Interviewer: The target is an AraC effector-binding domain-containing protein from Paenibacillus: MSSQLIQKSFGIVGLRRSCTFKEYPVAVPAARAAFEAYKNELSGECNTELIVYAMSEEAVHPDRQERFAVGVMMMKPDRLPNGLEYIEIRDQWFAAVVYRGPIAGIGKGYSNIHEYIRARKGREDKTSFVVELYDRRFHPDAEESEMEIYVPVVMEL

The starting binder is a nanobody: QVQLVESGGGSVQAGGSLRLSCAASGNISRVNFMGWFRQGPGKEREGVASIRLGDGSTYYTDSVKGRFTISQDNAKNTIYLQMNSLKPEDTAMYFCAGYRFSSGGGPGGLSTIYWGRGTQVTVSS

Predicted complex (target, then binder):
Amino acid sequence: MSSQLIQKSFGIVGLRRSCTFKEYPVAVPAARAAFEAYKNELSGECNTELIVYAMSEEAVHPDRQERFAVGVMMMKPDRLPNGLEYIEIRDQWFAAVVYRGPIAGIGKGYSNIHEYIRARKGREDKTSFVVELYDRRFHPDAEESEMEIYVPVVMEL
Amino acid sequence: QVQLVESGGGSVQAGGSLRLSCAASGNISRVNFMGWFRQGPGKEREGVASIRLGDGSTYYTDSVKGRFTISQDNAKNTIYLQMNSLKPEDTAMYFCAGYRFSSGGGPGGLSTIYWGRGTQVTVSS
Repeated sequence: MSSQLIQKSFGIVGLRRSCTFKEYPVAVPAARAAFEAYKNELSGECNTELIVYAMSEEAVHPDRQERFAVGVMMMKPDRLPNGLEYIEIRDQWFAAVVYRGPIAGIGKGYSNIHEYIRARKGREDKTSFVVELYDRRFHPDAEESEMEIYVPVVMEL
Repeated sequence: QVQLVESGGGSVQAGGSLRLSCAASGNISRVNFMGWFRQGPGKEREGVASIRLGDGSTYYTDSVKGRFTISQDNAKNTIYLQMNSLKPEDTAMYFCAGYRFSSGGGPGGLSTIYWGRGTQVTVSS
């Protein structure tokens, strides 16, 4: 797998949440469970699921609030169910990879992206979101499973 | 398939203690975390505590830190939740969950969450 530079614009309808960094392993599954109740209220075809993360300050501050959302990629609807938010990403540059393999190995995808950014003397755009994109290619335990990782970047200093 | 069976729920007065258990069976290799979640009347399900099965690292929501302890017995594929200093606010249906959570460069990953049927905990004044 190899990372590439892409520019994307898209919308997300989802639940926005915050937690401390140490709470992610509890907070993300909880947000996913809560979002399932809303999926039945959304109109249209919602085939692409997203988890998006606003990048935090350094990990040495475990009390620091992390912000993330769990949702689906869709155009802005005329009406949103109470509790959901619309998040829009416009003309954002990403270092992106299609990660192939079981989800347990997702770190290989992130490592590939971080090496790509470093090799090109780029840096992460901490004003945007890291994006994990899941669609019908995703089979969490399968070797042929695919999902996409987008890390927002500024390629010139 | 992963099956999760909770036990240990019940009624207790405020200040009391309870210990919950959750036994896992089936394709246990499909999960690397197990944890406790709870849902009070009219509320969304929320996280309580989780444990990474491989290294025993524990994670808690702020409202239970210092009062609740999650632990595991890997030989029995079982996790426990020791709940001390219980408050009426802790009243909820408590669910065991098993899932994969990956953090190899980012904080997440989408995977199947396996849920138990739940056990009721009621804390009276």

Where do they meet?

Designer: The structures and binding outcomes here are all computed, not measured. Numbering is sequential along each chain, not by an antibody scheme. The binder's framework and CDR loops cover a helical stretch of the target from Lys22 to Ala34. CDR3 also reaches the target's strands at Ile51, Tyr53 and Tyr134, while CDR1 meets its loop residue Asp141.

Interviewer: What would you expect p.Phe101Pro to do to binding?

Designer: Probably weaken it greatly. In CDR3, Phe101 rests against target Tyr24, Pro25 and Val28, and with proline no reliable pose emerges. Proline removes the aromatic surface and may also distort the loop.

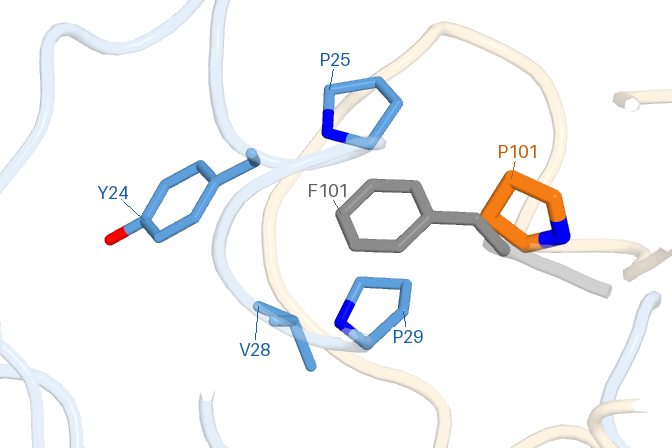
The p.Phe101Pro edit, with the old side chain gray, the new one orange, and target Tyr24, Pro25, Val28 and Pro29 blue. Throughout, dashed lines are the polar contacts of just the one model drawn; a bond that most other predictions lack is treated as absent in the text.

Interviewer: Should I expect p.Tyr99Val to leave binding intact, or change it?

Designer: Expect a change, much for the worse. CDR3's Tyr99 hydrogen-bonds to the target's Pro25 backbone and leans on its Pro29. The variant has no dependable pose, perhaps because valine lacks both the reach and the hydroxyl.

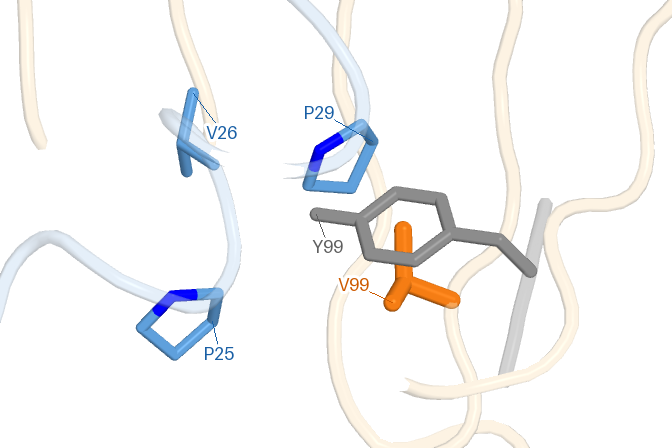
The p.Tyr99Val edit beside target Pro25, Val26 and Pro29.

Interviewer: Does p.Arg52Ala improve recognition of the target?

Designer: Yes, predicted recognition improves. Neither residue at this CDR2 position keeps steady contact with the target, so contacts don't explain the gain. This variant becomes the parent sequence, the baseline for further edits.

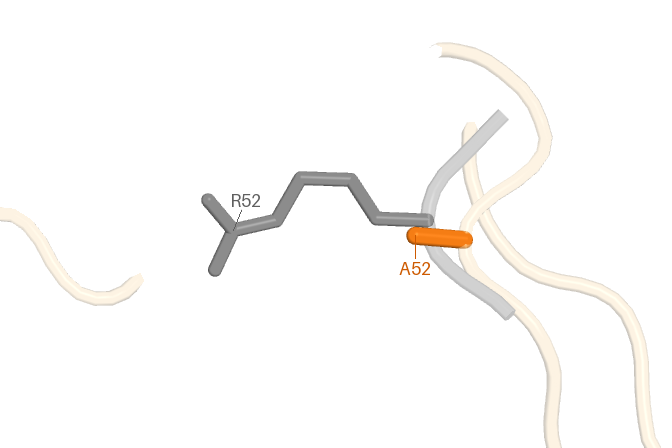
The p.Arg52Ala edit, with no target residue near enough to draw.

Interviewer: Is p.Ser111Gly likely to make the binder stickier?

Designer: No, likely far less sticky. This CDR3 position keeps its backbone hydrogen bond to target Arg32 but stops touching target Pro140. Glycine may also leave the loop too flexible.

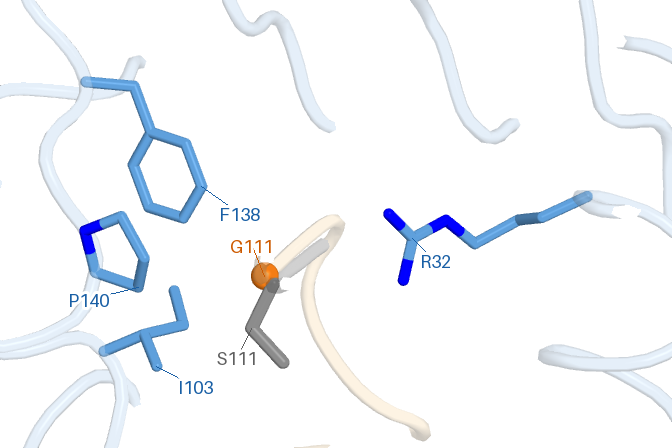
The p.Ser111Gly edit near target Arg32 and Pro140.

Interviewer: Is the p.Gly108Arg variant predicted to be the better binder?

Designer: No, predicted worse. In the parent sequence, CDR3's Gly108 only grazes target Glu132 and Tyr134. Arginine lies against target Tyr24 and Tyr53 and makes a backbone hydrogen bond to Glu132, so the added contacts don't account for the decline.

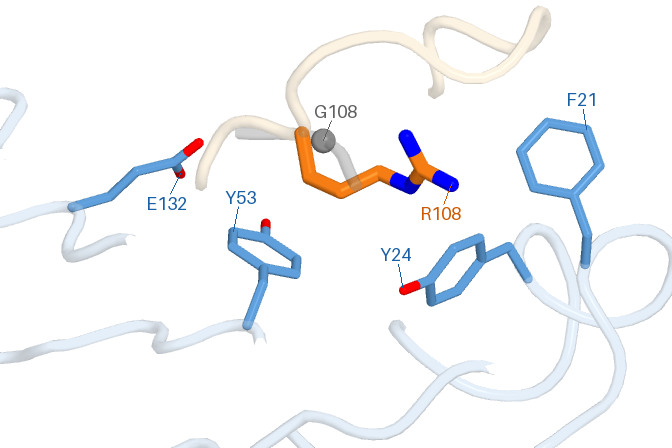
The p.Gly108Arg edit with target Tyr24, Tyr53 and Glu132.

Interviewer: Say what p.Tyr59Val does to the interaction.

Designer: It tightens the modelled interaction and joins the parent sequence. In CDR2, tyrosine sits against target Lys22 and Pro25, whereas valine meets target Glu23 and Val26. A compact hydrophobic side chain may fit this helical surface better.

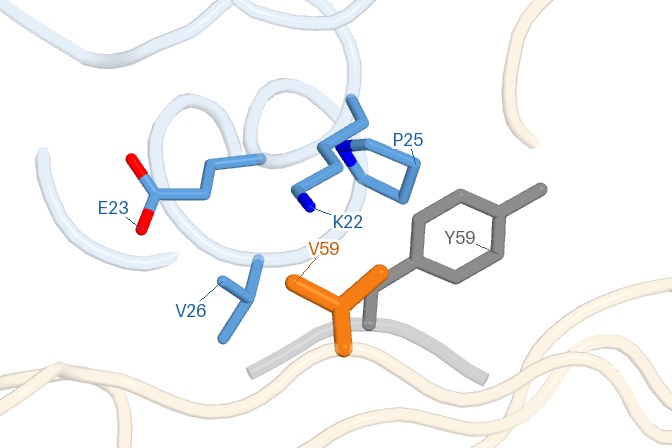
The p.Tyr59Val edit beside target Lys22, Glu23, Pro25 and Val26.

Interviewer: What would you expect from p.Gly106Phe?

Designer: Probably stronger binding, so it is carried forward. CDR3's Gly106 merely brushes target Tyr110 and Glu132, while phenylalanine nestles against target Tyr53, Tyr110 and Val130. The ring plausibly covers an aromatic, hydrophobic patch that glycine leaves open.

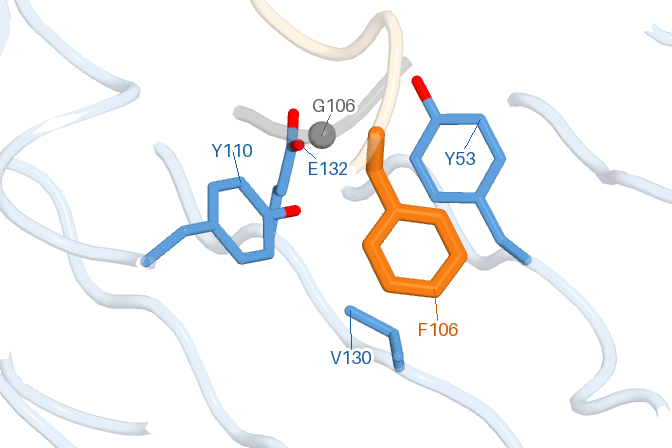
The p.Gly106Phe edit among target Tyr53, Tyr110 and Val130.

Interviewer: Does p.Thr112Val leave binding intact, or change it?

Designer: It changes predicted binding, much for the worse. CDR3's Thr112 skims target Pro140 and Asp141, and valine sits more firmly on that proline. The two side chains are similar in size, so the lost hydroxyl may matter, though the contacts don't show how.

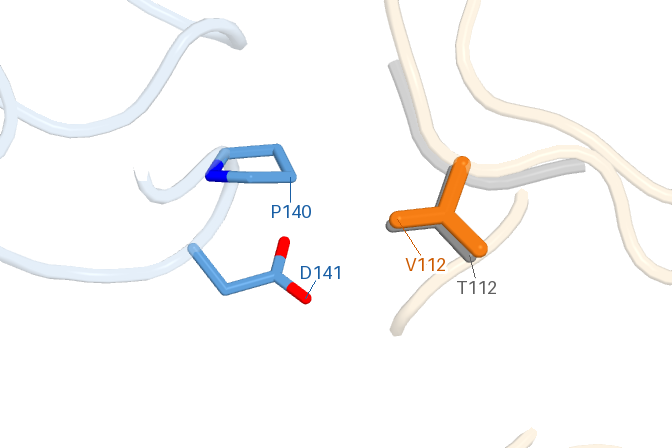
The p.Thr112Val edit near target Pro140 and Asp141.

Interviewer: Does p.Gly108Asn confer improved recognition?

Designer: No, predicted recognition worsens sharply. The binder's Gly108 now lightly touches target Tyr53 and Ile106, and the asparagine variant cannot be placed with confidence. The loop may need glycine's small size or backbone freedom here.

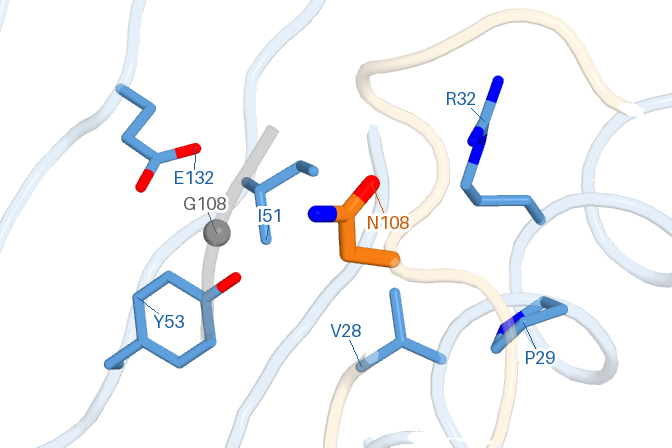
The p.Gly108Asn variant laid onto the earlier design's pose, with target Arg32, Ile51 and Tyr53.

Interviewer: Is p.Gly109Asp likely to make the binder stickier?

Designer: No, likely much less sticky. CDR3's Gly109 makes a backbone hydrogen bond to target Glu132, which aspartate trades for contact with target Ile103. Binder Leu110 also loses target Phe138. Binder Arg100, Leu110 and Ser111 gain contacts with target Asp141, Arg32 and Pro140 respectively, but these don't compensate. Repulsion from Glu132 may be shifting the loop.

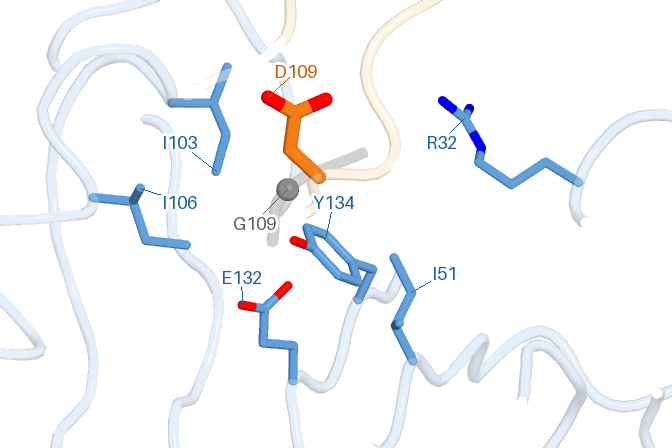
The p.Gly109Asp edit with target Arg32, Ile103 and Glu132.

Interviewer: Is the p.Leu110His variant predicted to bind better?

Designer: No, predicted worse. CDR3's Leu110 sits among target Arg32, Glu49, Ile51, Tyr134 and Phe138. Histidine hydrogen-bonds to Glu49 but gives up Phe138 and a backbone hydrogen bond to Tyr134, and binder Lys65 ends up near the like-charged target Lys22. The pocket seems to prefer a nonpolar occupant.

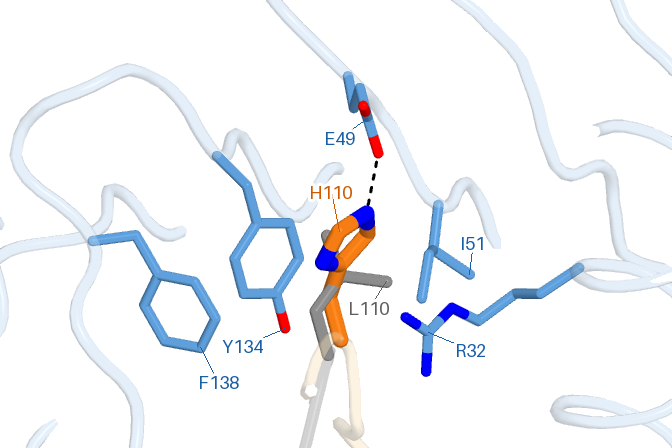
The p.Leu110His edit among target Glu49, Ile51, Tyr134 and Phe138.

Interviewer: Say what p.Arg30Ile does to the interaction.

Designer: It loosens the modelled interaction. Arg30 in CDR1 forms a salt bridge with target Asp141, while isoleucine makes no lasting contact. That suggests the charge pair contributes.

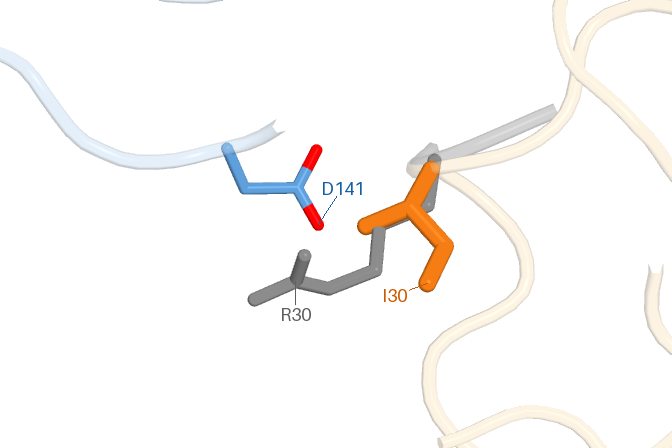
The p.Arg30Ile edit beside target Asp141.

Interviewer: What should p.Gly108Ser do to binding strength, if anything?

Designer: Probably weaken it severely. Glycine's faint contacts with target Tyr53 and Ile106 give way to a complex with no trustworthy pose. Arginine, asparagine and even small serine all fare worse here, which points to a backbone shape that favors glycine.

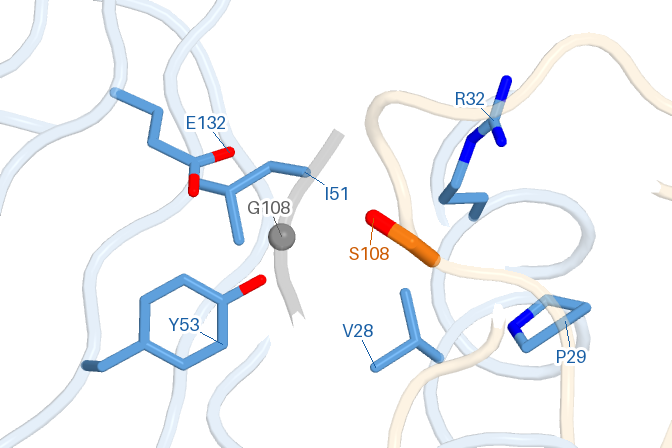
The p.Gly108Ser variant laid onto the earlier design's pose, with target Arg32, Ile51 and Tyr53.

Interviewer: Should I expect p.Ser50Asn to preserve binding, or change it?

Designer: Expect a change for the worse. Both residues at this CDR2 position touch target Val26, but with asparagine, binder Val59 loses its own contact there. The larger side chain may crowd its neighbor.

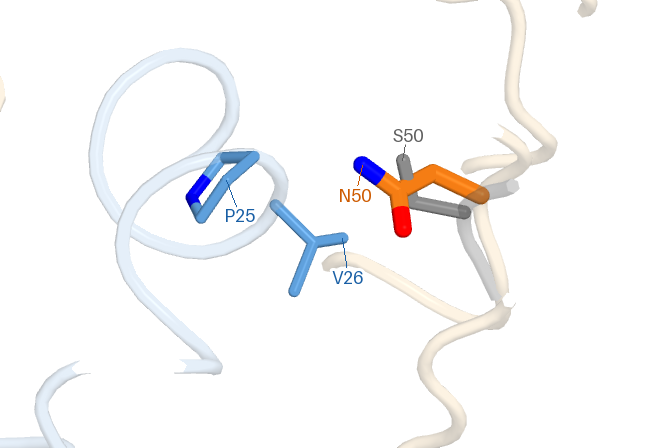
The p.Ser50Asn edit near target Pro25 and Val26.

Interviewer: Does p.Ser111Asn improve recognition?

Designer: No, predicted recognition is about the same, and the parent sequence keeps serine. The backbone hydrogen bond to target Arg32 persists, although binder Leu110 loses contact with target Glu49. Given the glycine result, having a side chain here may matter more than whether it is serine or asparagine.

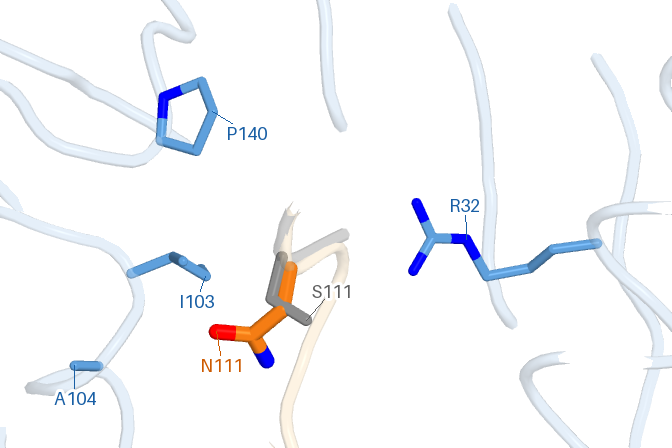
The p.Ser111Asn edit with target Arg32, Ile103 and Pro140.

Interviewer: Which design comes out best overall?

Designer: The one carrying p.Arg52Ala, p.Tyr59Val and p.Gly106Phe, predicted to bind far better than the start: QVQLVESGGGSVQAGGSLRLSCAASGNISRVNFMGWFRQGPGKEREGVASIALGDGSTVYTDSVKGRFTISQDNAKNTIYLQMNSLKPEDTAMYFCAGYRFSSGGFPGGLSTIYWGRGTQVTVSS

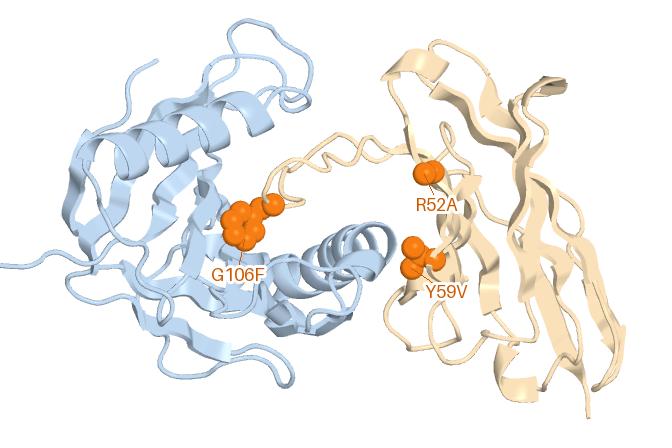
The final complex, with the target pale blue, the binder pale orange, and side chains that differ from the start as orange spheres.

Interviewer: What does this target want from a binder?

Designer: The predictions favor an interface carried largely by CDR3. Aromatic Tyr99 and Phe101 lie on the helical stretch around target Pro25, Phe106 covers the patch at target Tyr53, and nonpolar Leu110 fills the pocket beside target Ile51. Elsewhere on the binder, they favor a positive Arg30 facing target Asp141, and compact Ser50, Ala52 and Val59 in CDR2.

They also favor keeping the binder's Gly108, Gly109 and Thr112, with serine or asparagine at 111. They argue against side chains at 108, negative charge at 109, histidine at 110 and glycine at 111. In this loop, an edit that adds contacts can still weaken predicted binding.